User: How does a small helical protein grip a surface of strands and loops where greasy and aromatic side chains lie among charged ones? The target is the cell wall elongation regulator TseB-like domain-containing protein from Pontibacillus yanchengensis, possibly just one domain of it.

Target sequence: MLFFLFIYIYIQIIQDKTSTFDHSKQAAIEETPLEVTNSVTRYHGEYRYDIVAGEGVDETKGYAFVPINNKDEDIFYQMLTNTTTEQEMLSSWKSSCNGCELISIQPAIDKGNPLWELTYVDDKNRYVLDYFLMKNGDFYEQLRFKQ

Starting minibinder: MLSFIKSEDYKDAARFFYRLLQSYIDEKGIKYDPKDKSEKQVLKKKAFEIFKEVAYKNGIEKFTDDEIKEIAESVVDTLFEEKQ

Backbone model:
């Protein structure tokens, strides 16, 4: 009988930890060109997404953006072939942001547009989020928060 | 003035609330003059009410009401700067 209590607790813990990620990986494979999933990260934009990094045909890297809590929202996909790369975004950012301290660069999405999000502290000690279109590196938006 | 530690939780909240406020303004057709400081204060109060409600419904419960208020004020300040 203690076995059933242990099994029940174990299942509850696993379900809490993977409640959306397993579903999002499956949706990514079923509804986008991804064939293999490498990682999943929760993204909190206006809508919540699980961003699934993976590979498709010929190991082509890409991101699937799987909405959570909005059943009728589309899944978006961005192939990383012929896009602005993370390294290119960092290089362009470093040349334009003097005295800045990078915190992170990660995939993001807004209004169906896959983006690079760069998070940093600028030379006036502001917490900044820069957004660039992933497909071509064009500027999308900048959020600056005074500290 | 923001008083809590810069963290992934703060970034998630700031991003989430900024996007939410933008979409809310657009959807409801809310008009504001970026140069009108009294309208800015009114929007800060409205954003605080919205963010409090949405934070509880979306499981973003690690912020106190004061912290949510600071985020709302920062988001509105950022929005007004973008319009200038």
């Amino acid at each position: 009988m203690l076995f059933f209590l242990f099994i029940y607790i174990y299942i509850q813990i696993i379900q809490d930890k993977t409640s959306t990620f397993d579903h999002s990986k499956q949706a990514a494979i079923e509804e986008t060109p991804l064939e293999v999933t490498n990682s999943v990260t929760r993204y909190h934009g206006e809508y919540r997404y699980d961003i699934v990094a993976g590979e498709g045909v010929d190991e082509t890297k890409g991101y699937a953006f799987v909405p959570i809590n909005n059943k009728d929202e589309d899944i978006f996909y961005q192939m990383l072939t012929n896009t602005t790369t993370e390294q290119e975004m960092l290089s362009s950012w470093k040349s334009s942001c003097n005295g800045c301290e990078l915190i992170s660069i990660q995939p993001a999405i807004d209004k169906g547009n896959p983006l690079w999000e760069l998070t940093y502290v600028d030379d006036k000690n502001r917490y900044v989020l820069d957004y660039f279109l992933m497909k071509n590196g064009d500027f999308y938006e900048q959020l600056r928060f005074k500290q | 003035m923001l008083s809590f530690i810069k963290s992934e939780d703060y970034k998630d909240a700031a991003r989430f609330f900024y996007r939410l406020l933008q979409s809310y303004i657009d959807e409801k057709g809310i008009k504001y003059d970026p140069k009108d400081k009294s309208e800015k204060q009114v929007l800060k109060k409205k954003a605080f009410e919205i963010f409090k409600e949405v934070a509880y419904k979306n499981g973003i419960e690690k912020f106190t009401d004061d912290e949510i208020k600071e985020i709302a004020e920062s988001v509105v300040d950022t929005l007004f700067e973008e319009k200038q």

Advisor: It has to cover the nonpolar patches while leaving nearby charges with partners or water. All structures and binding effects here are computed, not measured. Each variant is built on and compared with the incumbent, the best design so far.

User: What does K11Q+E61P do to the binder?

Advisor: It is predicted to destabilize the complex. In the binder's first helix, Lys11 pairs with target Glu117 and packs against Thr119, Tyr127 and Leu129; loop residue Glu61 has no steady partner. Glutamine removes a charge and proline restricts the backbone, but the variant cannot be placed reliably, so the cause is unclear.

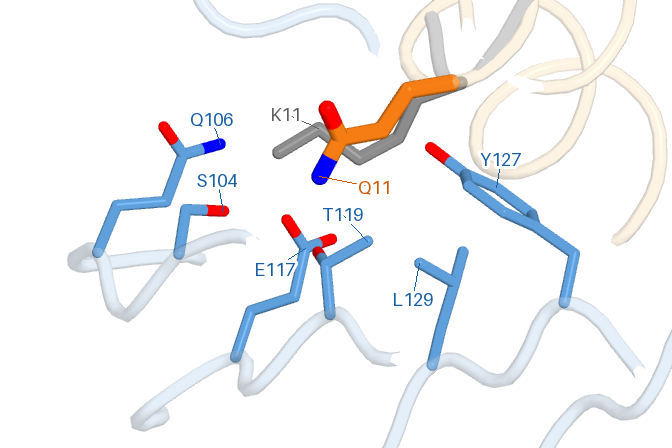
K11Q on the earlier pose near target Glu117 and Tyr127, with the old side chain gray, the new orange and target residues blue. Each close-up shows one of several predicted models, with close polar atoms joined by dashes; the text follows the consensus of the predictions, so the two can differ.

User: And A14L+R15L+Y18V, all in the first helix?

Advisor: That variant is less likely to bind, by the model, and its position is uncertain. Binder Ala14 rests on target Phe145, Arg15 forms a salt bridge with Glu117, and Tyr18 hydrogen-bonds to Glu141. Leucine and valine cannot supply those polar interactions, which may be the cost.

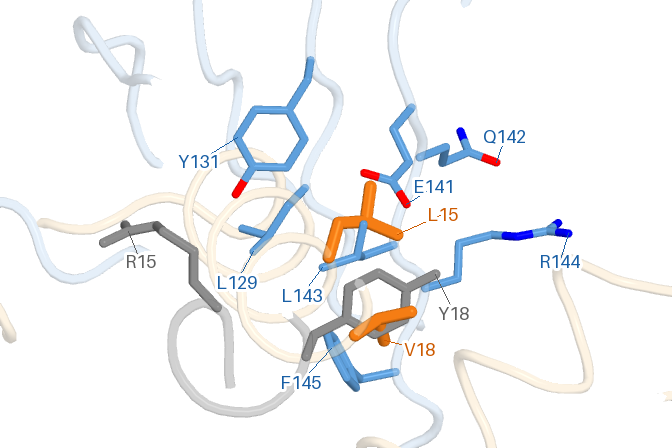
R15L+Y18V on the earlier pose, near target Leu129, Glu141 and Leu143.

User: What about S74K, in the third helix?

Advisor: The substitution is predicted to destabilize the complex. Binder Ser74 lies against target Phe145. No dependable pose shows where the longer lysine goes, leaving the result unexplained.

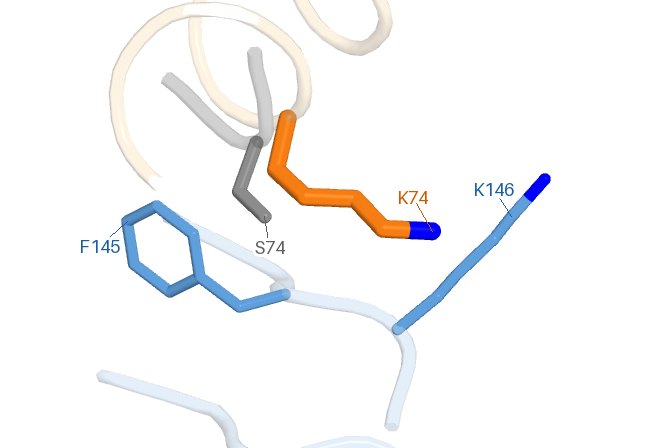
S74K on the earlier pose, beside target Phe145 and Lys146.

User: How does D12E fare?

Advisor: By the model, it is less likely to bind. Binder Asp12 packs against target His44 from the first helix. Glutamate keeps the charge and adds a methylene, and the uncertain structure does not show why that matters here.

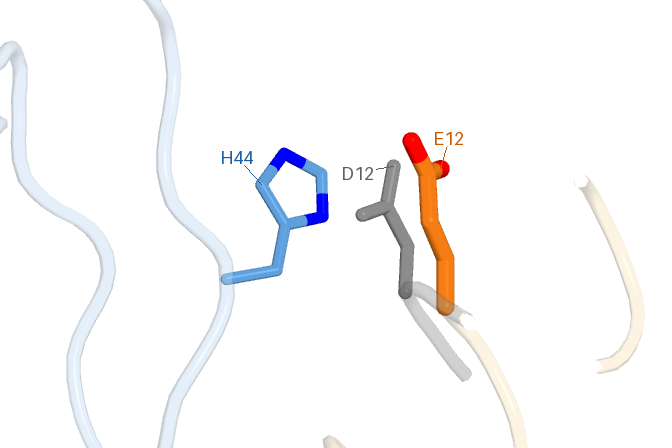
D12E beside target His44.

User: T78E?

Advisor: This is predicted to destabilize the complex. Binder Thr78, in the third helix, touches target Leu143 and hydrogen-bonds to the Arg144 backbone. Whether glutamate keeps either contact is unknown, since the binding geometry is unresolved.

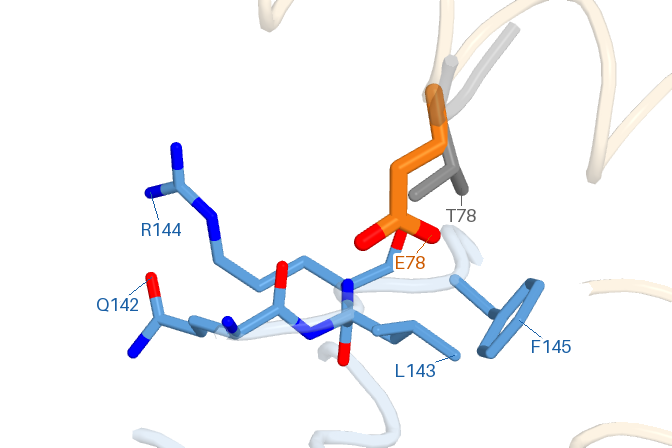
T78E on the earlier pose, near target Leu143 and Arg144.

User: What happens with K6Q+R15Q?

Advisor: The pair is less likely to bind, by the model, and has no trustworthy pose. Binder Lys6, in the opening loop, leans on target Tyr127, while Arg15 meets Tyr43 and Glu117. Neutral glutamine cannot form Arg15's salt bridge, a plausible cost, though Lys6 changes too.

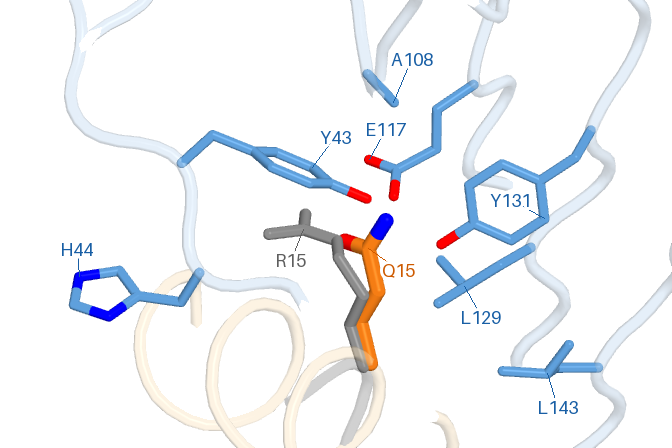
R15Q on the earlier pose, near target Tyr43 and Glu117.

User: And R15P+F16M?

Advisor: These are predicted to destabilize the complex, with no clear placement. The binder gives up Arg15's charge and the Phe16 ring that lies against target Glu46. Proline also lacks the backbone NH a helix needs, so it may distort the first helix.

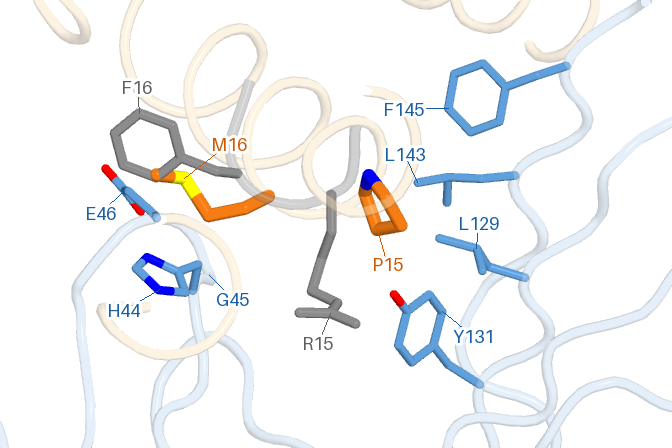
R15P+F16M on the earlier pose, near target His44, Glu46 and Leu129.

User: What does K11L+D12Q+A14L+N58E do?

Advisor: It is predicted to stabilize the complex and becomes the incumbent. The pose shifts. Binder Leu11 gives up lysine's polar bonds but stays on target Tyr127, Leu14 packs on Phe145, and Gln12 only grazes His44. In the second helix, Glu58 forms a salt bridge with target Arg48, which Asn58 merely brushed. Binder Tyr18 also gains Phe145, while Gln22 loses its bond to Glu141. Nonpolar packing and the new charge pair may both help; no substitution is isolated.

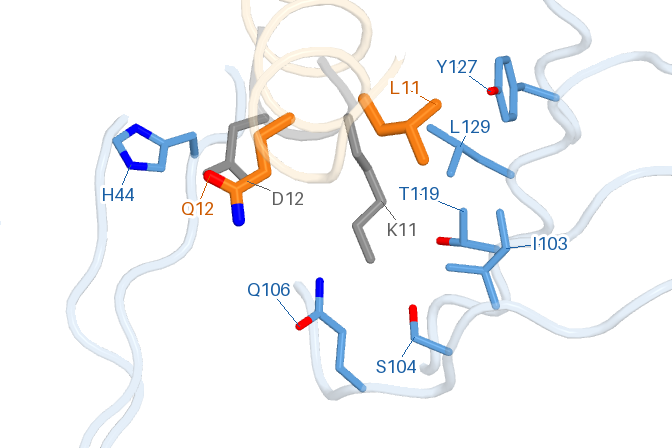
K11L+D12Q near target His44, Ile103 and Tyr127.

User: How about D9E+K62G?

Advisor: Predicted stability is essentially unchanged, so the incumbent stays. Neither binder Asp9, in the first helix, nor loop residue Lys62 has a steady partner. Glu9 just skims target Lys17 and Gly62 makes no lasting contact, so both seem peripheral.

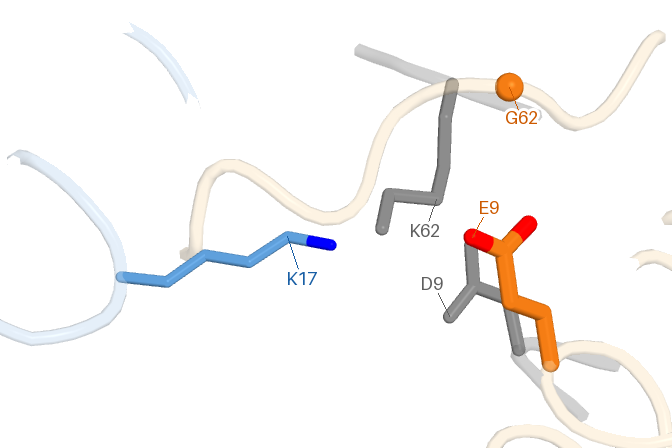
D9E+K62G with target Lys17.

User: S74N+T78E?

Advisor: This variant is about as likely to bind, by the model, and is not kept. Binder Asn74 hydrogen-bonds to the target Lys146 backbone, where serine made only glancing contact. Glu78 retains threonine's bond to the Arg144 backbone and packs along Leu143 to Phe145, but binder Phe16 leaves His44. Extra contacts need not mean a gain.

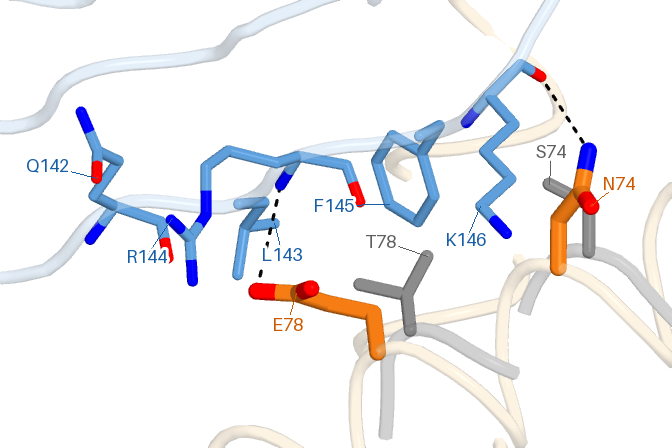
S74N+T78E along target Leu143 to Lys146.

User: What about the charge reversal E82K?

Advisor: It is predicted to stabilize the complex and is carried forward. Binder Glu82, in the third helix, hardly reaches the target, whereas Lys82 forms a salt bridge with target Glu141 and packs on Leu143. A positive charge presumably suits that acidic neighbor. Elsewhere, binder Leu11 gains target Ile103, Ser74 bonds to the Lys146 backbone and Glu81 pairs with Arg144, while Arg19 stops packing on Asp110.

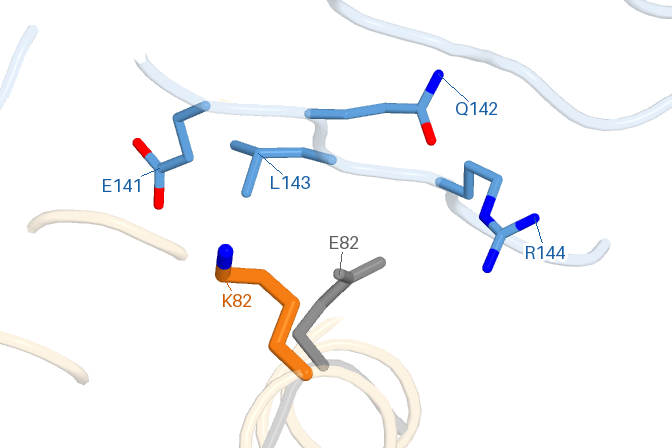
E82K near target Glu141 and Leu143.

User: And K6W+L14Q?

Advisor: By the model, this is less likely to bind. Binder Trp6 touches target Tyr127 and Gln147 but lacks Lys6's backbone hydrogen bond to Tyr127. Gln14 remains on Phe145 and bonds to the Lys146 backbone. The pose moves, and binder Leu11 trades Ile103 for Leu129 and Phe145. A polar amide may suit Phe145 less than leucine does, but the bulky tryptophan could equally be responsible.

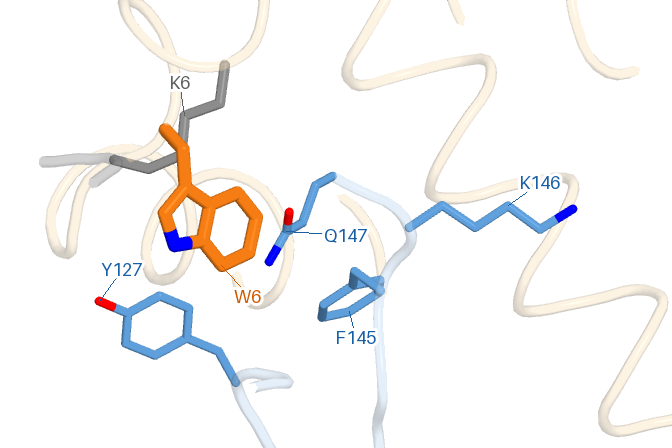
K6W near target Tyr127 and Gln147, with the old binder laid onto the new pose.

User: What does S3A+T78S change?

Advisor: It is predicted to leave stability about the same, and the incumbent stands. Binder loop position 3 has no steady contact either way. Ser78 keeps threonine's bond to the target Arg144 backbone and its contact with Phe145, suggesting the methyl group is dispensable.

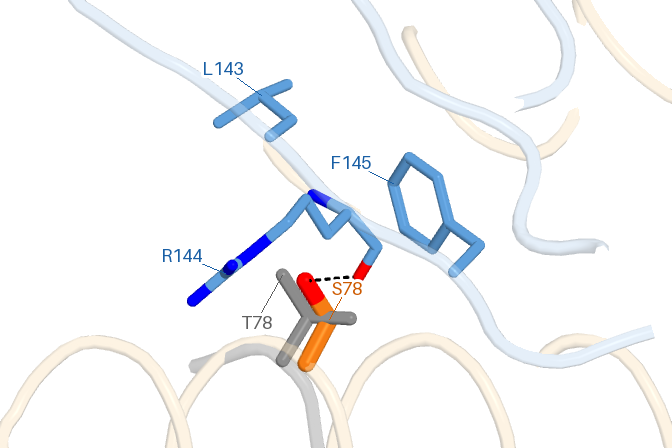
T78S beside target Arg144 and Phe145.

User: L11F+S74K?

Advisor: This pair is more likely to bind, by the model, and takes over as incumbent. Binder Leu11 touches target Ile103 and Tyr127; Phe11 also reaches Thr119, Tyr120 and Leu129. Lys74 keeps serine's bond to the Lys146 backbone. Binder Tyr10 and Leu14 gain Tyr127, though Glu81 loses Arg144. The ring probably covers the nonpolar patch better, but it is not tested alone. S74K fared worse by itself earlier, so context seems to matter.

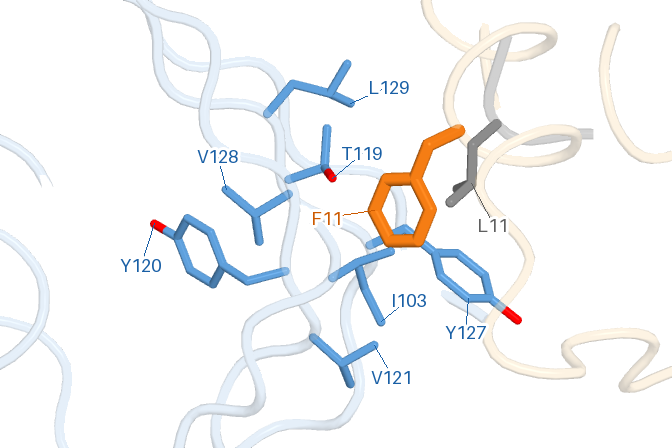
L11F among target Ile103, Thr119, Tyr127 and Leu129.

User: How does S7V+Q12E+I60M fare?

Advisor: It is predicted to stabilize the complex and becomes the incumbent. None of the replaced binder residues has a steady target contact. Now Val7, in the first helix, packs on target Ile103, Glu12 hydrogen-bonds to His44, and loop residue Met60 brushes His44. Valine plausibly extends the nonpolar cover, though credit cannot be divided. Glutamate at 12, unfavorable in the starting design, is accommodated here.

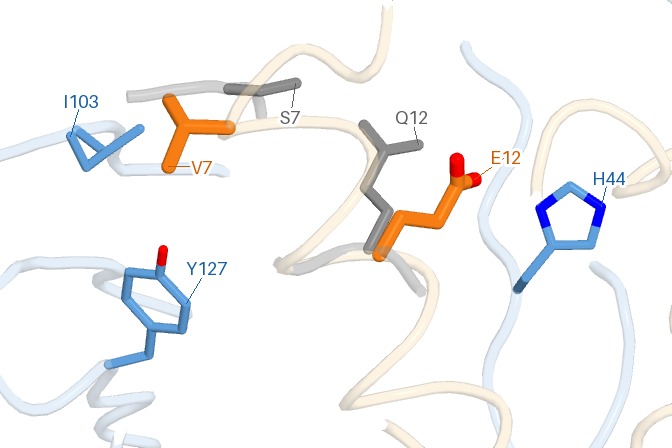
S7V+Q12E near target Ile103 and His44.

User: And Y18G+R19I+E58A?

Advisor: That variant is far less likely to bind, by the model, and no reliable pose emerges. Binder Tyr18 covers target Leu143 and Phe145, Arg19 pairs with Asp110 and Glu141, and Glu58 pairs with Arg48. The replacements remove the ring and both charges, and glycine may loosen the helix; any of these could contribute.

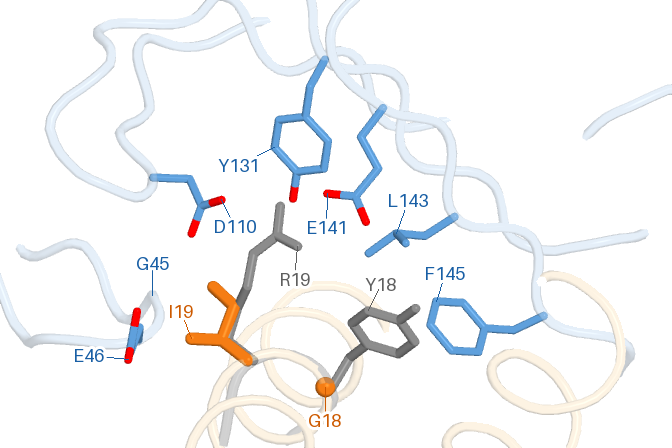
Y18G+R19I on the earlier pose, near target Asp110, Glu141 and Phe145.

User: Which design is best overall, and what does this target want?

Advisor: The best carries S7V+K11F+D12E+A14L+N58E+I60M+S74K+E82K. It is far more likely to bind than the start, by the model, and its interface is confidently predicted.

Final sequence: MLSFIKVEDYFEALRFFYRLLQSYIDEKGIKYDPKDKSEKQVLKKKAFEIFKEVAYKEGMEKFTDDEIKEIAEKVVDTLFEKKQ

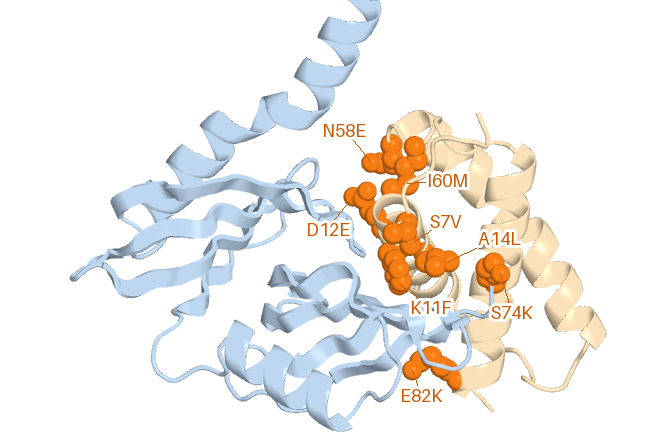
The final complex, with the target pale blue, the binder pale orange and side chains that differ from the start as orange spheres.

The predictions favor a first helix with nonpolar and aromatic side chains at binder positions 7, 11, 14 and 18, covering target Ile103, Tyr127, Leu129, Leu143 and Phe145. Around these they favor complementary charges: binder Arg15 against target Glu117, Arg19 against Asp110 and Glu141, Glu58 against Arg48, and Lys82 against Glu141, the only gain traced to a single substitution. Binder positions 74 and 78 suit side chains that can hydrogen-bond to the target backbone, as position 12 can to His44, though preferences at all three appear to depend on context. The predictions argue against proline or glycine within the first helix, and against removing binder Arg15, Tyr18 or Arg19, although each was changed only alongside other residues.